The target was a thioredoxin from Hamiltosporidium, or possibly one domain of that protein: MLRHIQIESKEQYFDILKKNNTIGFVKMYATWCGPCNTMSKELERYSLPIPVNLYEIDIDKVSELAVEYKIRNIPALLVVTAEGKQIDLLLGYKDVNVFESLVTKHLDK

The starting binder was a 113-residue nanobody (VHH): QVQLQESGGGLVQAGGSLRLSCAASGNIEDLFIMGWYRQAPGKEREFVAAIFGGGTTYYADSVKGRFTISRDNAKNTVYLQMNSLKPEDTAVYYCASGPPLYWGQGTQVTVSS

Predicted structure:
């Protein structure tokens, strides 16, 4: 199952990454971004037979995380370690098949 | 469409073992994740274990060291070997596959004290 985790602050983000202690997936978006809204709608209906954490970051509400990861285009999908280190990045709209490939790339070693 | 059929559930005493099986059929060409969930009465369905097509496995903390997931790709079948069973393992166990996510009908596991 895809667990949608809304991030409200930088402190919360790093605390919950540490608590969950696993590779996470991050979606950077803004409410005014059309392609972001399309991707979010598709991901809301997406599911898989393993729990995967999708951390959702509104760049207008938590802009310091967009700065930290140097995000200049949205939507963006990141893969992060439990410590918050970026280990992959996809920029722009991606359909759910690309997200599925990203999950497999990082979880099926 | 994918169809999933579980088998191997039953009644067992605490400390005992059971092996669950889940056979997949239908349009199975792209089954790359298979797994097990369980649901006890009055609780939400919870993750138990999953296995990727490449063989990587994941377990819920509550079953690590006691349960082993495996798959036979030639038979399109996933197995859950459940050892050292506890009364709290009592649940309906559901096979899952995907993406897209498909569910089996479930098999009852009852662990008596």
């Amino acid at each position: 199952m895809l667990r949608h985790i809304q991030i409200e602050s930088k402190e919360q983000y790093f605390d919950i990454l540490k608590k969950n202690n696993t590779i996470g997936f991050v979606k950077m978006y803004a409410t005014w971004c059309g392609p972001c809204n399309t991707m979010s709608k598709e991901l809301e209906r997406y599911s898989l037979p393993i729990p995967v954490n999708l951390y959702e970051i509104d760049i207008d509400k938590v802009s310091e995380l967009a700065v930290e990861y140097k995000i200049r285009n949205i939507p963006a999908l990141l893969v992060v370690t439990a410590e918050g280190k970026q280990i992959d990045l996809l920029l722009g709209y991606k359909d759910v098949n690309v997200f599925e490939s990203l999950v497999t790339k990082h979880l099926d070693k | 469409q994918v169809q999933l059929q579980e088998s191997g559930g039953g009644l067992v005493q605490a400390g005992g073992s059971l092996r669950l099986s889940c056979a997949a059929s239908g349009n199975i060409e792209d089954l790359f994740i298979m797994g097990w969930y369980r649901q006890a009465p009055g609780k939400e369905r919870e993750f138990v274990a999953a296995i990727f097509g490449g063989g990587t496995t994941y377990y819920a903390d509550s079953v690590k060291g006691r349960f082993t997931i495996s798959r036979d790709n030639a038979k399109n079948t996933v197995y859950l070997q459940m050892n050292s069973l506890k009364p709290e393992d009592t649940a309906v166990y559901y096979c899952a596959s995907g993406p897209p996510l498909y569910w089996g009908q479930g098999t009852q596991v009852t662990v008596s004290s």

The site combined the target's Met1, the stretch from Tyr46 to Pro51, the helical residues Glu100, Thr104 and Leu107, and the terminal pair Asp108 and Lys109. The nanobody's CDR1 reached Pro49 and Glu100, CDR2 covered Ile50 and the end of the chain, and CDR3 lay along Tyr46 to Pro49. Its framework residues Tyr37, Phe47 and Trp103 together met Met1 and Pro49 to Pro51. Residues are numbered sequentially along each chain, without an antibody numbering scheme. All structures and binding outcomes described here were computed, and none was measured. Each design was built on, and compared with, the best one up to that point, called the template.

The first design carried T56D in CDR2, where the binder's Thr56 formed hydrogen bonds with the target's Asp108 and the backbone of Lys109. Predicted affinity fell sharply. The complex could not be modelled reliably, so no new contacts could be assigned. A likely cause was repulsion, since the substitution brought a carboxylate close to that of Asp108.

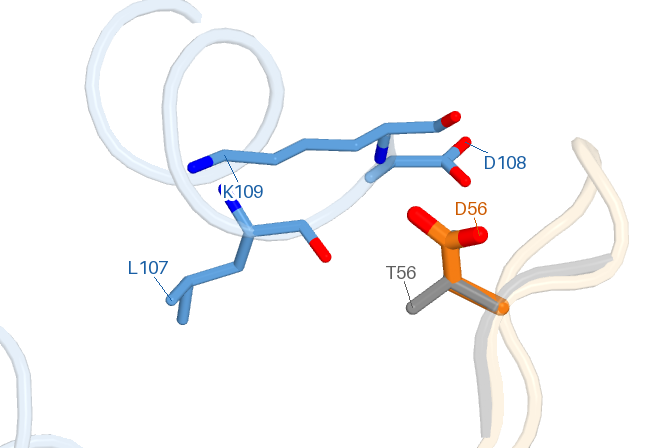
T56D laid onto the template's pose near target Leu107, Asp108 and Lys109, with the old side chain gray, the new one orange and target residues blue. Dashes in these pictures mark polar contacts in a single prediction; the discussion ignores those that don't recur across predictions.

I33Y replaced a CDR1 isoleucine that rested against the target's Pro49. This substitution was predicted to be very harmful, and the binder was left without a well-defined position. Tyrosine is considerably longer than isoleucine, and its rigid ring may not have fitted the space beside the proline.

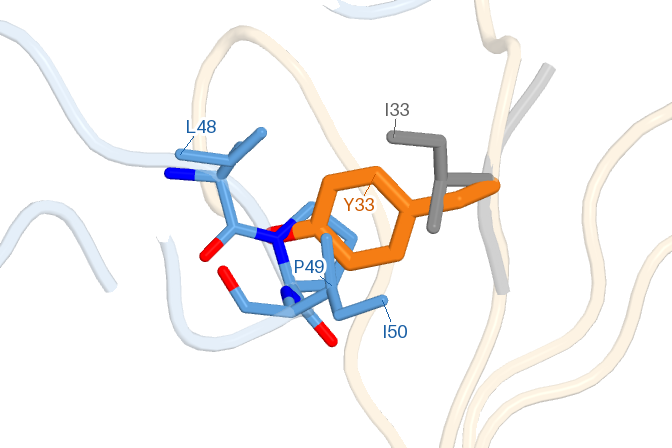
I33Y laid onto the template's pose, with target Leu48, Pro49 and Ile50.

In CDR2, Y58N exchanged a tyrosine that lay against the target's Ile50 and Leu107 and hydrogen-bonded to the Leu107 backbone. The change was predicted to diminish binding, and no dependable model of the complex emerged. Asparagine can form hydrogen bonds, but it probably lacked both the reach of tyrosine and the broad face needed to cover two aliphatic side chains.

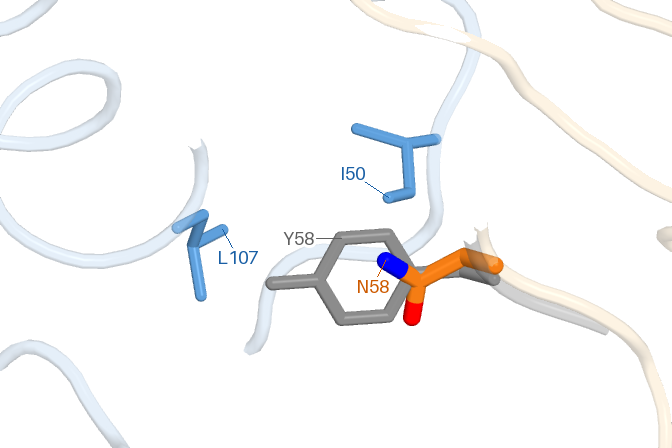
Y58N beside target Ile50 and Leu107.

The next design, F52D, altered another aromatic residue of CDR2, which touched Ile50, Leu107 and Asp108 of the target. A large drop in predicted affinity followed, and the placement of the binder became uncertain. Aspartate was plausibly unsuitable on two grounds: it withdrew a ring from a hydrophobic patch, and it added negative charge near Asp108.

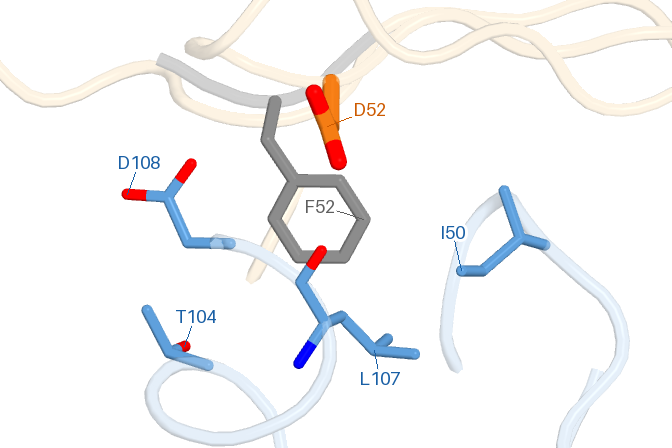
F52D with target Ile50, Thr104, Leu107 and Asp108.

P100R fell in CDR3, at a proline that made no consistent contact with the target. The substitution was predicted to be harmless but brought no gain, and the template was kept. Arg100 found no lasting partner either, while the binder's adjacent Pro99 lost touch with the target's Tyr46. The position appeared to lie outside the working interface, which would explain its tolerance of so different a side chain.

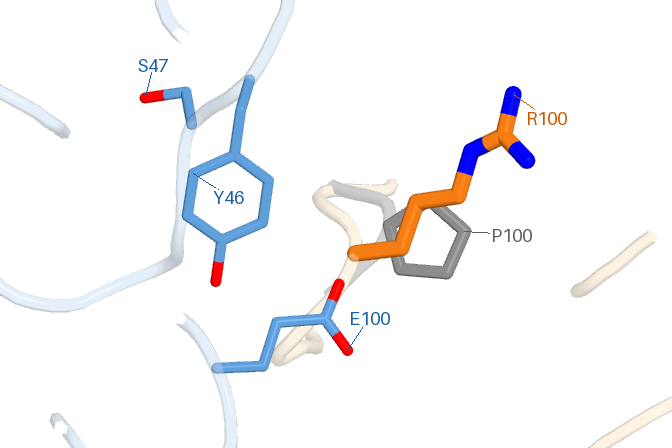
P100R near target Tyr46, Ser47 and Glu100.

T56S returned to the threonine that hydrogen-bonded to the target's Asp108 and Lys109 backbone. Predicted affinity rose, and this design became the template. Ser56 made the same two bonds, so the contacts did not explain the gain. Removing the methyl group may have let the hydroxyl settle more comfortably against the end of the target chain.

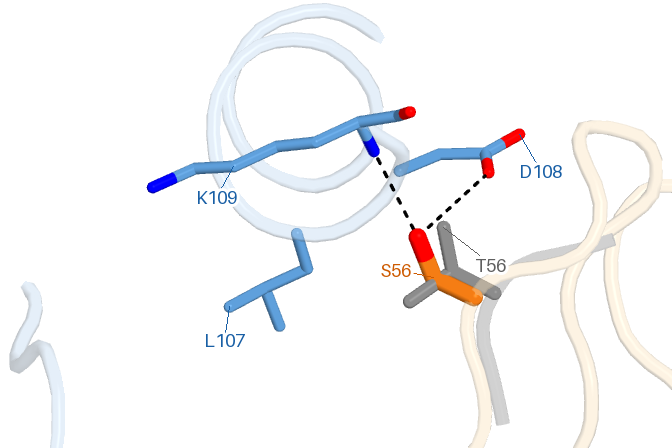
T56S with target Leu107, Asp108 and Lys109.

I28K/S56K introduced two lysines, one at a CDR1 isoleucine with no persistent target contact and the other at the hydrogen-bonding serine. Together they were predicted to boost binding, and both were carried forward. Lys28 remained clear of the target, while Lys56 gave up the hydrogen bonds and only grazed Leu107, Asp108 and Lys109. Those bonds therefore seemed dispensable. Attraction between Lys56 and the acidic Asp108 would agree with the poor result for aspartate at this position, but neither lysine was tested alone, and the gain could not be assigned to one of them.

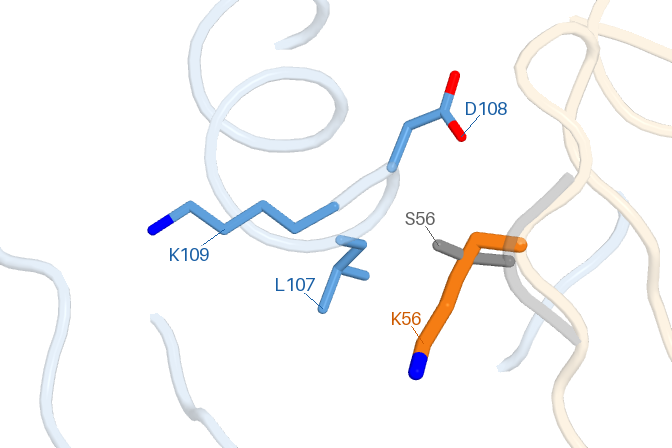
S56K, from the double substitution, with target Leu107, Asp108 and Lys109.

I33T altered the binder's Ile33, which in the new template touched both Pro49 and Ile50 of the target. Predicted affinity was essentially unchanged, and isoleucine was retained. Thr33 kept the contact with Pro49 but not that with Ile50. Both amino acids branch at the beta carbon, and, set beside the tyrosine result, this suggested that a compact shape mattered more here than full hydrophobicity.

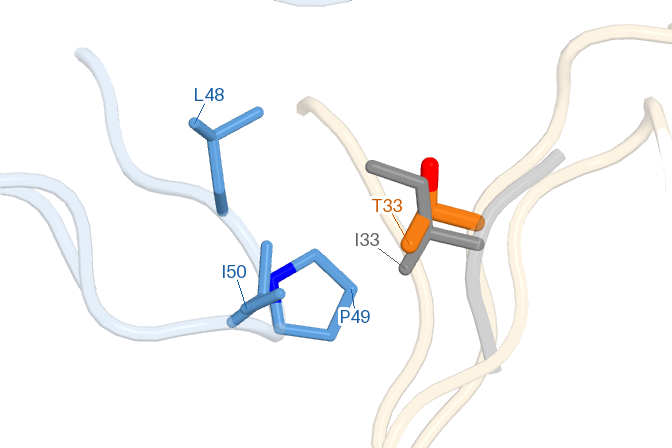
I33T beside target Leu48, Pro49 and Ile50.

I33G/L101S shortened two binder side chains at once: Ile33, on the target's Pro49 and Ile50, and Leu101 of CDR3, on Ser47 and Pro49. The pair was predicted to diminish binding severely, and the model no longer settled on a credible arrangement. Both substitutions removed nonpolar surface from around Pro49, probably leaving it poorly covered, although their separate shares of the loss were unknown.

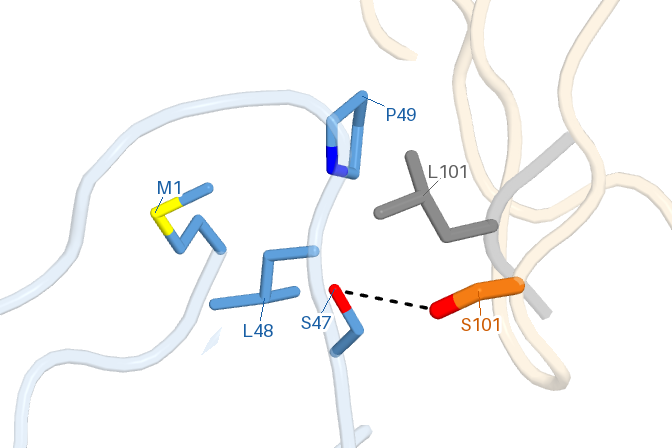
L101S, from the double substitution, with target Met1, Ser47, Leu48 and Pro49.

In I33R/G54R, arginine replaced both that same isoleucine and a CDR2 glycine whose backbone hydrogen-bonded to the target's Asp108. Predicted affinity fell steeply, again with no trustworthy structure. A long, charged Arg33 would be a poor match for Pro49 and Ile50, and Arg54 might have strained a turn suited to glycine. Either could have been responsible, but adding positive charge near Asp108 was evidently no guarantee of a predicted gain.

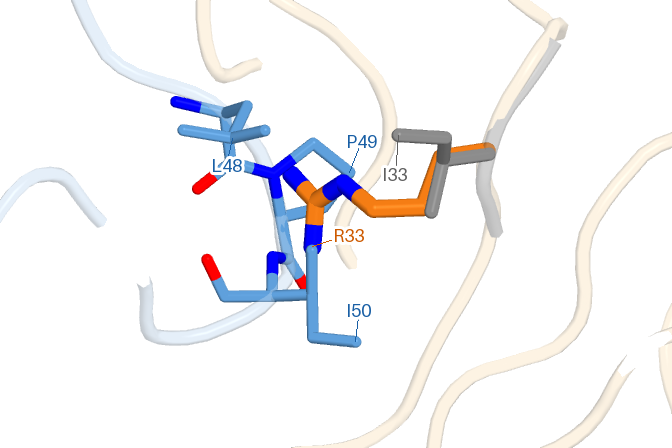
I33R, from the double substitution, laid onto the template's pose with target Leu48, Pro49 and Ile50.

F32Y added a hydroxyl to a CDR1 ring that had touched the target's Glu100 in the starting complex but now lay against Thr104 and Asp108. It was predicted to be helpful, and the design replaced the template. Tyr32 preserved both contacts and gained a hydrogen bond to Asp108, while the binder's Tyr37 formed one with the backbone of the target's Met1. The benefit probably came from supplying a donor to the carboxylate without sacrificing the existing fit of the ring.

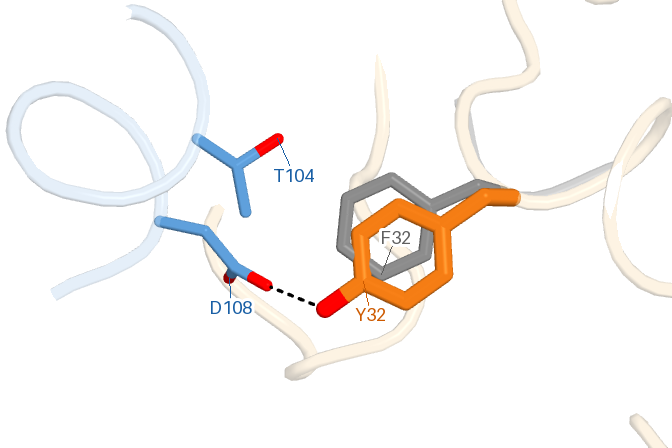
F32Y with target Thr104 and Asp108.

P99V changed the CDR3 proline that contacted the target's Tyr46, Leu48 and Glu100. Predicted affinity declined. Of those three partners, Val99 retained only Tyr46. Because valine is similar in size and also nonpolar, the loss pointed to the proline ring itself, which restricts the backbone and may have held the loop between the two parts of the site.

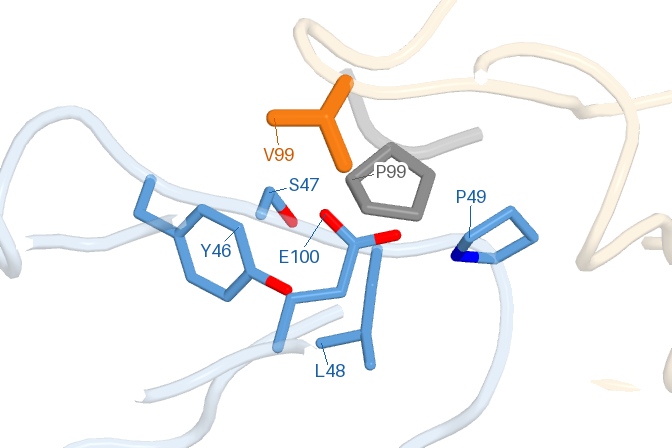
P99V with target Tyr46 to Pro49 and Glu100.

G54D/P99G combined substitutions at that proline and at the glycine whose backbone bonded to the target's Asp108. This design was predicted to bind more weakly than the template. The nanobody adopted a different pose, in which Asp54 had no stable partner and Gly99 formed a backbone-to-backbone hydrogen bond with the target's Ile71, outside the original site. Repulsion from Asp108 and a more flexible CDR3 could each have destabilised the earlier arrangement, and the two effects could not be separated.

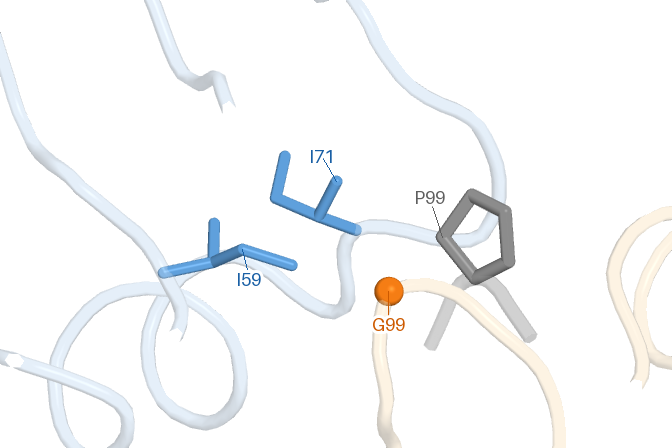
P99G, from the double substitution, with the old binder laid onto the new pose near target Ile59 and Ile71.

Y32L/L101I replaced the binder's Tyr32, which touched Thr104 and hydrogen-bonded to Asp108, together with Leu101, which by then spanned the target's Ser47, Leu48 and Pro49. The combination was predicted to be harmful. Leu32 met Glu100 instead of its predecessor's partners, Ile101 reached only Pro49, and the bond from the binder's Tyr37 to Met1 disappeared. Leucine cannot donate a side-chain hydrogen bond, and the earlier branching of isoleucine may have shortened its reach along the target loop. Both changes could thus have contributed.

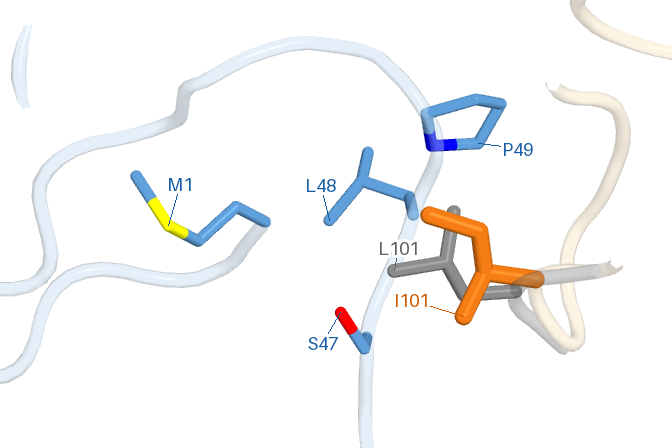
L101I, from the double substitution, with target Met1, Ser47, Leu48 and Pro49.

Y58T revisited the tyrosine that covered the target's Ile50 and Leu107 and bonded to the backbone of the latter. Predicted affinity dropped markedly. Thr58 made only glancing contact with Ile50. Elsewhere, the binder's Lys56 took up a hydrogen bond to the Leu107 backbone and Leu101 reached Met1, but these additions did not compensate. Together with the asparagine result, this implied that a small polar residue could not stand in for the aromatic ring.

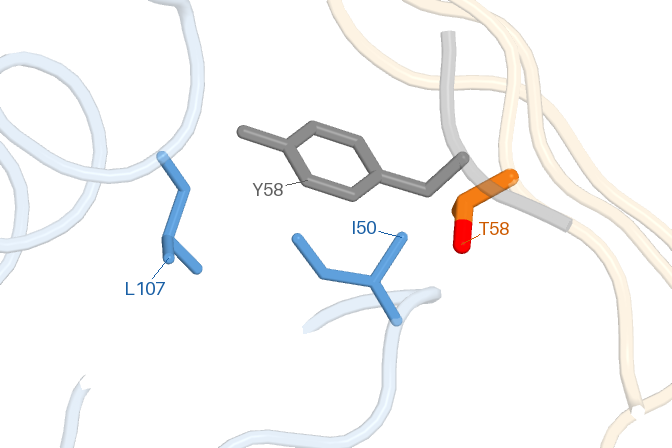
Y58T beside target Ile50 and Leu107.

A50Y enlarged a CDR2 alanine that sat directly against the target's Ile50. It was predicted to be strongly harmful, and no convincing bound structure was obtained. The binder's Phe47, Phe52 and Tyr58 already touched the same isoleucine, so there was probably no room for another ring.

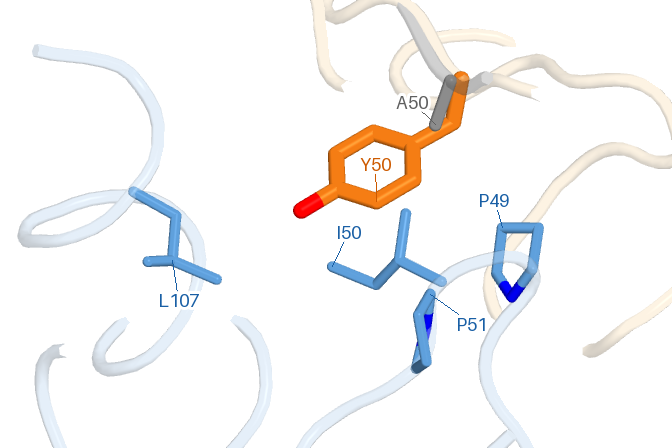
A50Y with target Pro49, Ile50, Pro51 and Leu107.

The best design overall was the one obtained with F32Y, which differed from the starting nanobody by I28K/F32Y/T56K. Its predicted affinity was far higher than at the start, and its interface was modelled with confidence, with Lys56 resting against the target's Asp108. Its sequence was: QVQLQESGGGLVQAGGSLRLSCAASGNKEDLYIMGWYRQAPGKEREFVAAIFGGGKTYYADSVKGRFTISRDNAKNTVYLQMNSLKPEDTAVYYCASGPPLYWGQGTQVTVSS

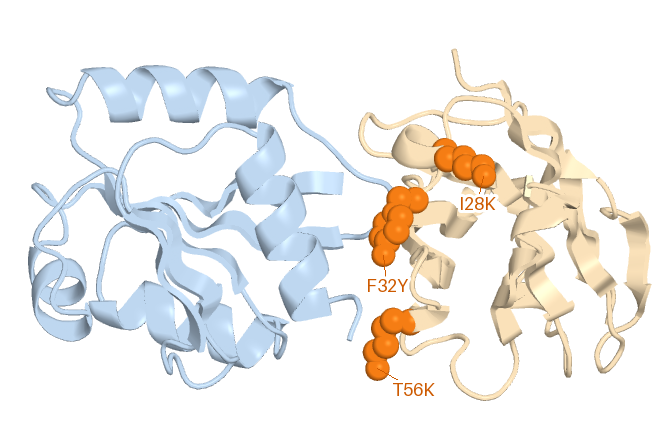
The final complex, with the target pale blue, the binder pale orange and the side chains that differ from the start as orange spheres.

Taken together, the predictions favored a binder that enclosed the target's Pro49, Ile50 and Leu107 with closely fitted, largely nonpolar side chains. This meant aromatic rings at binder positions 52 and 58, a small residue such as alanine at 50, and a compact branched one, isoleucine or threonine, at 33. In CDR3, proline was preferred at 99, while position 100 tolerated arginine. Leu101 and Gly54 were best retained, although each had been changed only alongside another residue. The framework contacts of Tyr37, Phe47 and Trp103 were present in both the starting and final complexes but were never tested.

The predicted gains came mainly from designs with changes around the target's Asp108, which favored tyrosine at binder position 32 and serine or lysine at 56, the latter tested only together with Lys28. The features to avoid, by the same predictions, were acidic side chains near Asp108, bulky ones at positions 33 and 50, and small polar replacements for the rings that covered Ile50 and Leu107.